A nanobody against a Vibrio transporter-associated domain

Our target is a transporter-associated domain-containing protein from Vibrio, possibly just one domain of it. The site we are looking at combines a short helix, rich in leucine, isoleucine and tyrosine, with neighbouring strands that offer both hydrophobic side chains and exposed backbone.

Here is the target: MRVDIAGRLLGDFFLEAKVAIADIGLYYGLDISDYPENMTLEMLVYQQVGDQPEQGDSFYWQGLTWVVARVRDWRVQLVGLKLPMN

And here is the starting nanobody: EVQLLESGGGLVQPGGSLRLSCAASGFPISKHPLSWVRQAPGKGPEWVSGIVGSKSAAYYADSVKGRFTISRDNSKNTLYLQMNSLRAEDTAVYYCARFGLTSNWSNTIYRGQGTLVTVSS

A model of the two together, with the target as the first chain:
């Protein structure tokens, strides 16, 4: 299964919104010590873009661009991560 | 089934070198973000290095910059960590991990069992 062109516009890599941001910090080398240990990526999205996010909404966090990739039943399910240009 | 298997750990003197391997199966390593994390005895896990499969960009923790090199061999579906100028504080179990998706909506995290590196005179 391959990410199509539309999927690539929503991120280079994708994370399920249910993942803990503590795991994002650990596996991507980000300092998240100022955040609650149980905070999920879904909760972060609502904090950053509001409580009614839409596919394509984006925010800058931890030096990276994050994109809402899928919303189902009014909940964020998938978030894309765009890598910075070098 | 996605599996990651680390190897290459062992006992080495300070200043020495080791190369860790992570044999991947069930997915192509060229398509996914991969990282090395380590856990020293009695401490929490620590990110060491990462490589992005689609762009070949490599990233390192400040504590290992200039000493460690992450790389991959797509033909062997294997990730490597070359560790030079080893220090006692590098003693840890080293894990490779896949965190993130490029092509399907499956589990976000896979990690191997780890390989022990001991740096001691």
């Amino acid at each position: 299964m391959r990410v199509d062109i539309a999927g690539r516009l929503l991120g280079d890599f994708f994370l399920e919104a249910k993942v803990a941001i503590a795991d994002i910090g650990l596996y991507y080398g980000l300092d998240i010590s100022d955040y609650p240990e149980n905070m999920t990526l879904e909760m972060l999205v609502y904090q950053q873009v509001g409580d009614q996010p839409e596919q394509g909404d984006s925010f800058y966090w931890q030096g990276l661009t994050w994109v809402v990739a899928r919303v189902r039943d009014w909940r964020v399910q998938l978030v894309g991560l765009k890598l910075p240009m070098n | 089934e996605v599996q990651l298997l680390e190897s290459g750990g062992g006992l080495v003197q300070p200043g020495g070198s080791l190369r860790l391997s992570c044999a991947a199966s069930g997915f192509p390593i060229s398509k996914h973000p991969l990282s090395w994390v380590r856990q020293a005895p009695g401490k929490g896990p620590e990110w060491v290095s990462g490589i992005v499969g689609s762009k070949s960009a490599a990233y390192y923790a400040d504590s290992v910059k200039g000493r460690f090199t992450i790389s991959r061999d797509n033909s062997k579906n294997t990730l490597y960590l070359q560790m030079n100028s080893l220090r006692a504080e590098d003693t840890a179990v080293y894990y490779c991990a896949r965190f993130g998706l490029t092509s399907n909506w499956s589990n976000t995290i896979y990690r191997g069992q780890g390989t022990l590196v001991t740096v001691s005179s």

Numbering runs sequentially along each chain, not by an antibody scheme. Every structure and every effect on binding here comes from computation, not experiment.

At the outset, the binder's framework residues Val37, Pro45 and Trp47 lie against the target helix around Leu26 and Tyr27, while CDR3 reaches from that helix to the strand bearing target Phe13 and Phe14. Each step mutates the best design so far, which we call the current lead.

Step 1. We begin with Pro33Ala + Gly53Arg + Phe99Tyr. In CDR1, Pro33 rests on target Phe13; in CDR2, Gly53 has no steady partner; and in CDR3, Phe99 nestles among target Leu15, Val19, Asp23, Ile24, Tyr27 and Tyr28. Scoring this combination suggests poorer binding, so the starting design remains the current lead. The variant cannot be placed reliably on the target. A hydroxyl may be unwelcome in the largely hydrophobic pocket around position 99, although either other mutation could contribute.

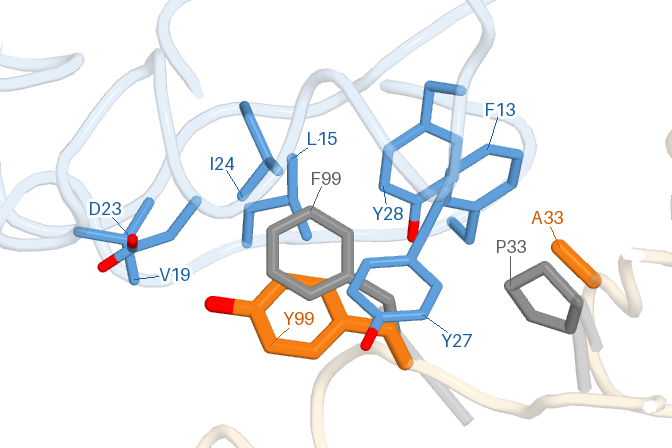
Phe99Tyr and Pro33Ala are shown with target Phe13, Leu15, Tyr27 and Tyr28, with old side chains in gray, new ones in orange and target residues in blue. In every panel, a dashed line is a polar contact in that particular model; some don't hold up in repeat predictions, and the text doesn't count them.

Step 2. Next comes Ser54Met + Ser103Phe. Ser54 in CDR2 makes no consistent contact, and Ser103 in CDR3 only grazes target Met1 and Val3. The modelled interface after these mutations is plausibly far less stable. No dependable arrangement emerges, and such faint original contacts do not explain the loss.

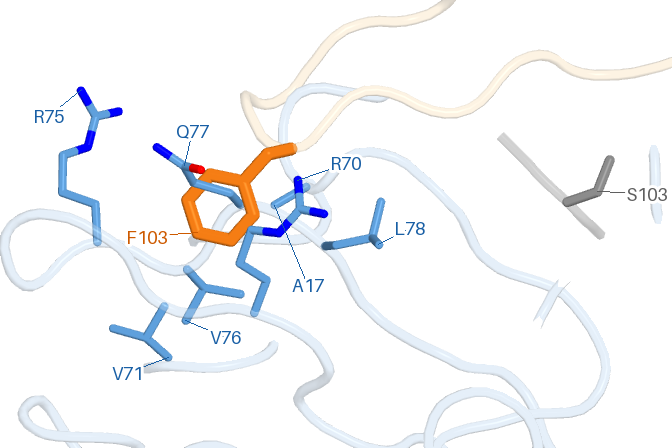
Ser103Phe is overlaid on the current lead's pose, near target Arg70, Val76 and Leu78.

Step 3. Now consider Phe99Tyr + Leu101Lys. Phe99 fills the pocket beside the helix, while Leu101 leans on target Phe14 and shares a backbone-to-backbone hydrogen bond with it. Against the target, this pair is predicted to be a large regression from the current lead. The new contacts are uncertain, but a hydroxyl and a charge may both be costly to bury against hydrophobic surface.

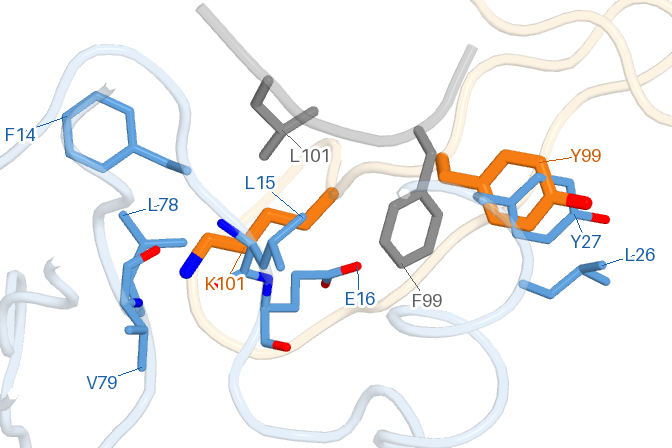
Phe99Tyr + Leu101Lys is overlaid on the current lead's pose, with target Phe14, Leu15, Glu16 and Tyr27.

Step 4. In Ser35Arg + Phe99Tyr, the pocket residue changes together with Ser35 of CDR1, which brushes target Tyr27. Scoring the pair suggests much poorer binding, with no trustworthy geometry. Arginine may be too long for the space by the helix. Every variant with Tyr99 has fared badly, though we never see that mutation alone.

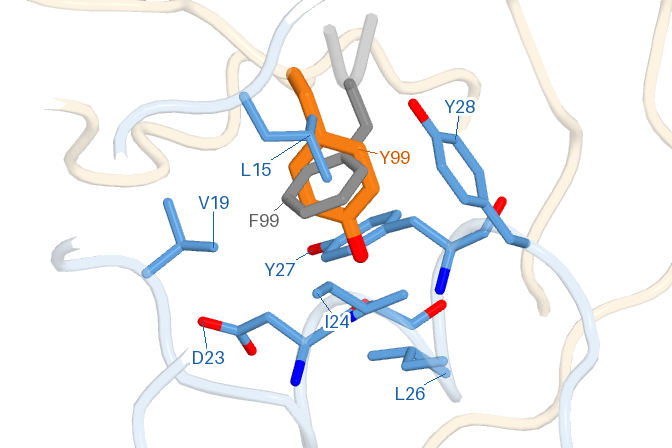
Phe99Tyr is superimposed on the current lead's pose, among target Leu15, Val19, Ile24, Tyr27 and Tyr28.

Step 5. Further along CDR3 we have Ser103Arg + Asn104Leu. Ser103 lightly meets target Met1 and Val3, and Asn104 sits against Met1. The computed interface is plausibly less stable. The binder's placement is unresolved, so we can only guess that this stretch of loop tolerates the added bulk poorly.

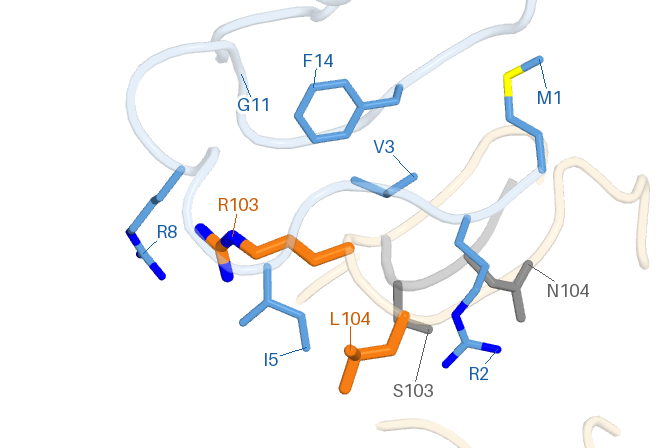
Ser103Arg + Asn104Leu appears with target Met1, Arg2, Val3 and Phe14.

Step 6. Ser54Ala + Asn104Leu alters a serine with no regular partner and, again, the asparagine beside target Met1. The prediction puts this design far behind the current lead, without settling how it sits. Leu104 is common to this step and the previous one, which casts suspicion on it without isolating it.

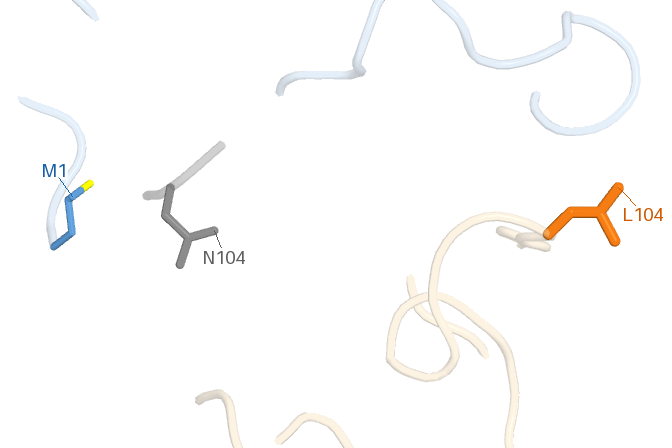
Asn104Leu is laid over the current lead's pose, beside target Met1.

Step 7. Now take Asn104Gln + Trp105Tyr. Asn104 contacts target Met1, and Trp105 just reaches target Arg70. Scoring these mutations suggests better binding, and both pass into the current lead. Gln104 hydrogen-bonds to target Arg70, Tyr105 has no steady contact, and binder Ile109 loses its contact with target Asp23. Glutamine keeps the amide but adds a methylene, so extra reach is a reasonable explanation, though the two mutations are not separated.

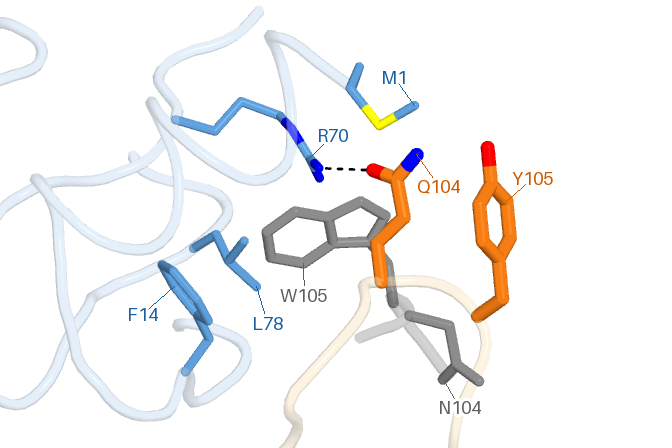
Asn104Gln + Trp105Tyr is shown with target Met1, Phe14, Arg70 and Leu78.

Step 8. We move to Val52Phe + Leu101Ser + Tyr105Trp. Val52 in CDR2 touches target Leu83, Leu101 holds target Phe14 by packing and a backbone bond, and Tyr105 has no fixed partner. The predicted interface is plausibly more stable, making this the current lead. Phe52 now meets target Tyr28, Ser101 keeps the backbone bond, and Trp105 lies against target Arg70. Elsewhere, binder Lys55 reaches target Asn86, and Gln104 gains packing with Phe14 and a backbone hydrogen bond to Arg70. Added aromatic packing may help, and leucine's bulk at 101 appears dispensable in this setting.

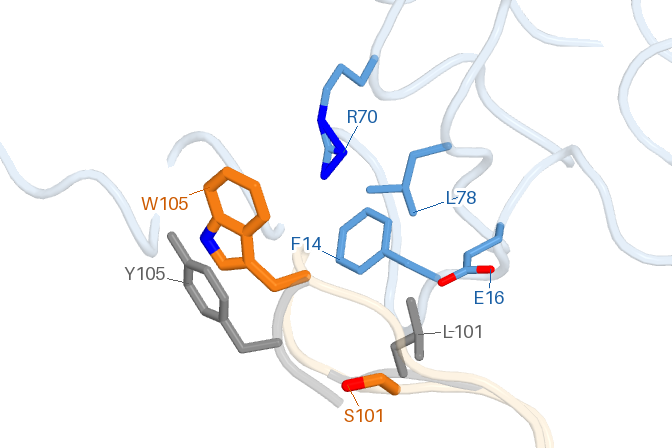
Leu101Ser and Tyr105Trp appear with target Phe14, Glu16, Arg70 and Leu78.

Step 9. Next is Phe52Gly + Asn107Gly + Ile109Asp. Phe52 rests on target Tyr28, while in CDR3 Asn107 skims target Glu16 and Ile109 lies against target Tyr27. This variant registers as a large predicted regression, with no reliable placement. The likely costs are lost hydrophobic cover for the tyrosines and floppier loops from the glycines.

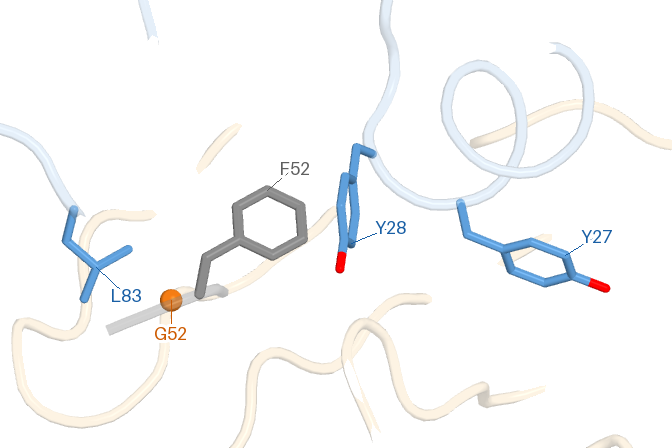
Phe52Gly is overlaid on the current lead's pose, with target Tyr27, Tyr28 and Leu83.

Step 10. Consider Lys55Asp + Ser101Lys + Gln104Tyr. Lys55 touches target Asn86, Ser101 bonds to the backbone of target Phe14, and Gln104 contacts target Phe14, Leu78 and Arg70. Scoring the trio suggests far poorer binding, and the new contacts cannot be assigned. Lysine at 101 again accompanies a loss, but the charge reversal at 55 or the ring at 104 could matter as much.

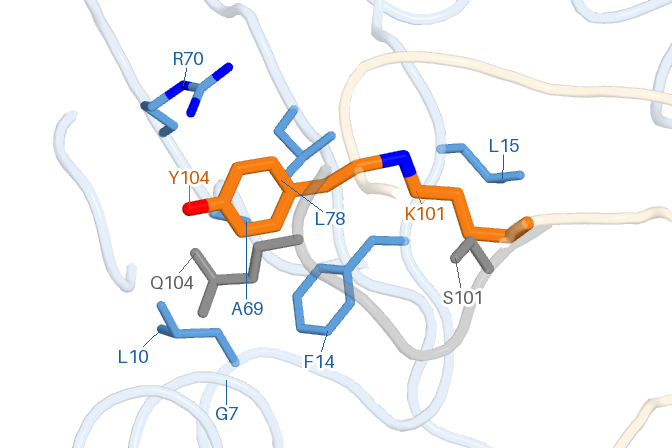
Gln104Tyr and Ser101Lys are shown with target Leu10, Phe14, Arg70 and Leu78.

Step 11. Ser35Leu + Phe99Met brings us back to the helix. Ser35 by now hydrogen-bonds to the backbone of target Tyr27, and Phe99 occupies its pocket, with a backbone hydrogen bond to target Tyr28. The modelled interface is plausibly much less stable, and its geometry is unclear. Hydrophobicity alone seems insufficient here: leucine cannot make serine's side-chain bond, and methionine lacks the flat, rigid ring.

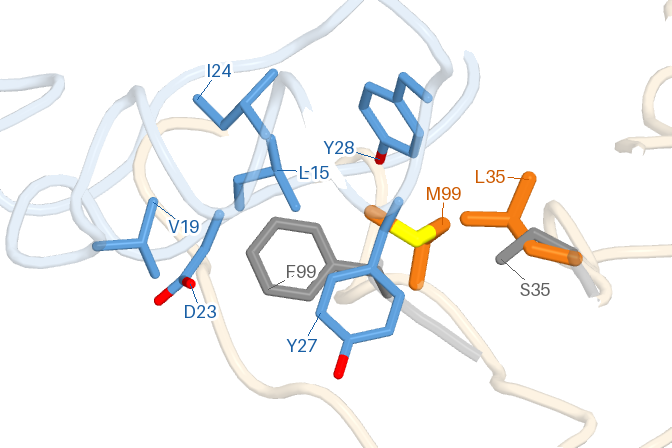
Ser35Leu + Phe99Met is superimposed on the current lead's pose, with target Leu15, Ile24, Tyr27 and Tyr28.

Step 12. In CDR2 we have Phe52Trp + Gly53Leu. Phe52 contacts target Tyr28, and Gly53 scarcely meets target Leu83. The prediction is a large improvement on the current lead, and both mutations are carried forward. Trp52 spans target Tyr28, Leu81 and Leu83, while Leu53 bridges target Phe13 and Leu83. Binder Tyr59 now lies against Tyr28 and hydrogen-bonds to its backbone, though Lys55 lets go of target Asn86. Together, the larger side chains probably cover a hydrophobic patch that was only partly used.

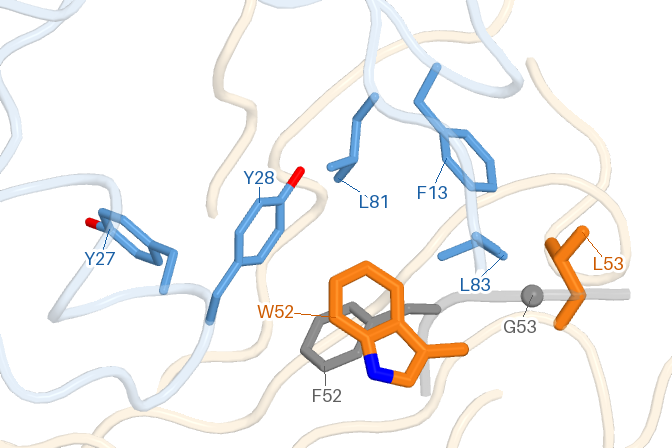
Phe52Trp + Gly53Leu appears with target Phe13, Tyr28, Leu81 and Leu83.

Step 13. Now comes Phe99Asp + Ser101Arg + Thr102Gln. Phe99 sits in the pocket, Ser101 pairs with the backbone of target Phe14, and Thr102 leans on target Phe13. Scoring these changes suggests much poorer binding, with no credible arrangement to inspect. Aspartate is the natural suspect, since it would put a negative charge in a greasy pocket near target Asp23, but it is not tested alone.

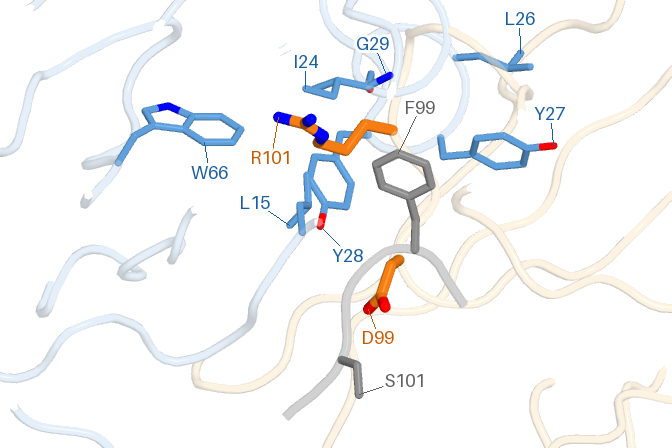
Phe99Asp and Ser101Arg are laid over the current lead's pose, with target Leu15, Ile24, Tyr27 and Tyr28.

Step 14. Take Thr102Glu + Gln104Trp. Thr102 rests on target Phe13, and Gln104 on target Phe14 and Leu78, its bond to Arg70 no longer evident. The computed interface is plausibly less stable. Trp104 spreads across target Leu10, Phe14, Ala69 and Leu78, and binder His32 picks up Phe13, but Glu102 only grazes target Asp12, Phe13 and Phe14. Lost packing at 102, or repulsion from Asp12, may outweigh whatever the tryptophan adds.

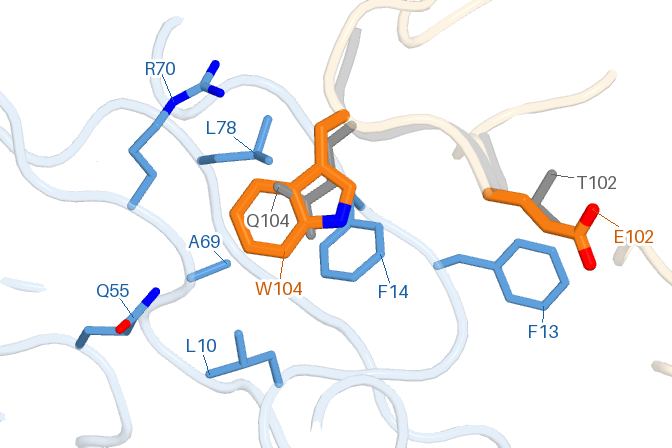
Thr102Glu + Gln104Trp is shown with target Leu10, Phe13, Phe14, Ala69 and Leu78.

Step 15. We turn to Trp52Val + Ala97Trp + Asn107His. Trp52 covers target Tyr28, Leu81 and Leu83, Ala97 at the base of CDR3 abuts target Tyr27, and Asn107 brushes target Glu16. This design is predicted to fall far below the current lead, and its position is uncertain. Valine presumably uncovers part of the patch, while tryptophan may not fit where alanine already touches the helix.

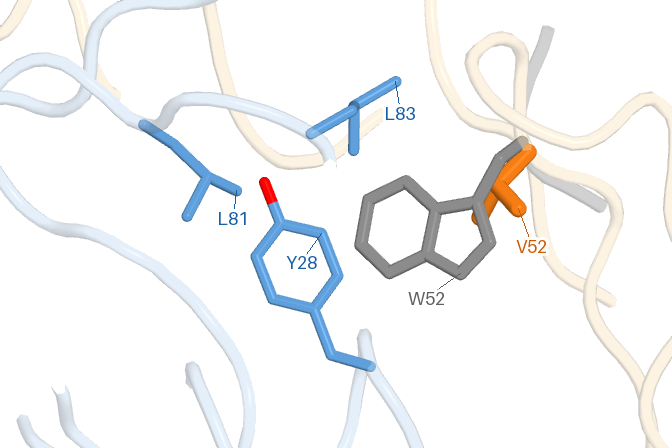
Trp52Val is overlaid on the current lead's pose, with target Tyr28, Leu81 and Leu83.

Step 16. Phe99Thr + Thr108Tyr changes the pocket residue along with Thr108 of CDR3, which touches target Leu15 and Val19 and hydrogen-bonds with both backbone and side chain of target Glu16. Scoring the pair suggests far poorer binding, without a dependable structure. Threonine probably underfills the pocket, and tyrosine is unlikely to reproduce the close bonding at 108.

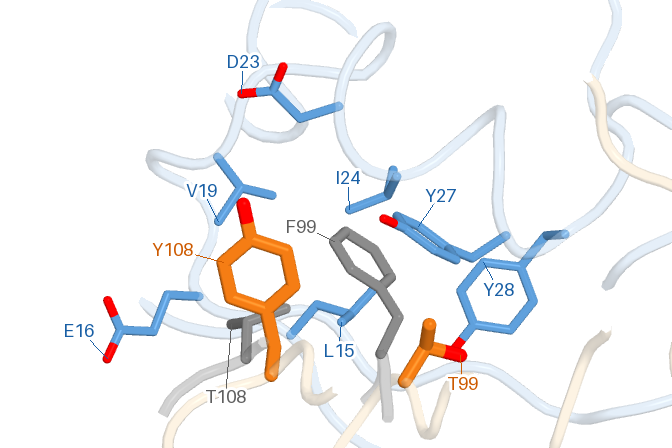
Phe99Thr + Thr108Tyr appears with target Leu15, Glu16, Val19 and Tyr28.

Step 17. Now consider Pro33Ile + Ser101Tyr + Thr102Asp. Pro33 and Thr102 both contact target Phe13, and Ser101 bonds to the backbone of target Phe14. The predicted interface is plausibly far less stable. Ile33 reaches target Phe13 and Tyr28, and Tyr101 keeps the backbone bond while meeting target Glu16, but Asp102 only skims Phe14. Meanwhile, binder Trp52 loses target Leu81, and Tyr59 loses its hold on Tyr28. The cost may come from disturbing CDR2, from another acidic residue at 102, or both.

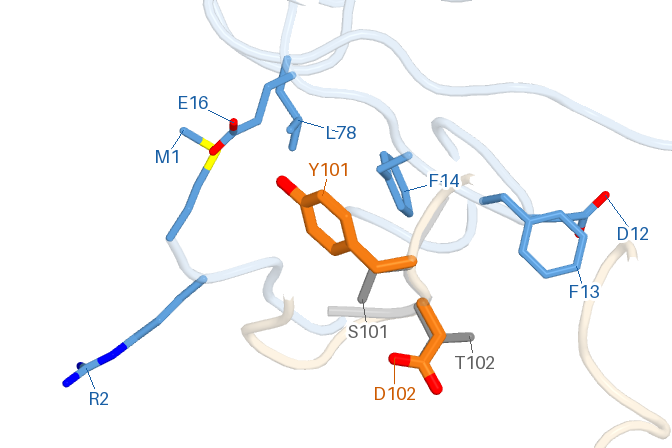
Ser101Tyr and Thr102Asp are shown with target Asp12, Phe13, Phe14 and Glu16.

The best design overall is therefore the one from step 12, which differs from the start by Val52Trp + Gly53Leu + Leu101Ser + Asn104Gln. It is predicted to bind far better than the starting nanobody, and its interface is modelled with confidence.

Here is its sequence: EVQLLESGGGLVQPGGSLRLSCAASGFPISKHPLSWVRQAPGKGPEWVSGIWLSKSAAYYADSVKGRFTISRDNSKNTLYLQMNSLRAEDTAVYYCARFGSTSQWSNTIYRGQGTLVTVSS

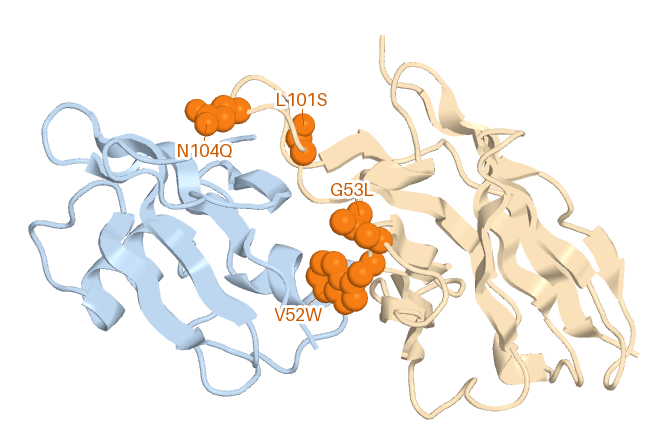
The whole final complex is shown with the target in pale blue, the binder in pale orange and the side chains that differ from the start as orange spheres.

So what does this target want from a binder? At its helix, the predictions favor keeping binder Phe99 in the pocket, with small Ser35 and Ala97 beside target Tyr27 and hydrophobic support from binder Val37, Pro45, Trp47 and Ile109. Over target Phe13, Tyr28, Leu81 and Leu83, they favor large hydrophobic CDR2 residues, Trp52 and Leu53 together, assisted by Tyr59.

Along the strands, they favor compact binder side chains and hydrogen bonds: Pro33 and Thr102 on target Phe13, Ser101 paired with the backbone of Phe14, and Thr108 bonded to Glu16. Binder Gln104 and Trp105 extend the contact to target Leu78 and Arg70.

They disfavor replacing Phe99, shrinking position 52, crowding 35, 97 or 108, and placing positive charge at 101 or negative charge at 102 or 109. Since every mutation comes with companions, each of these preferences remains an inference from predicted outcomes.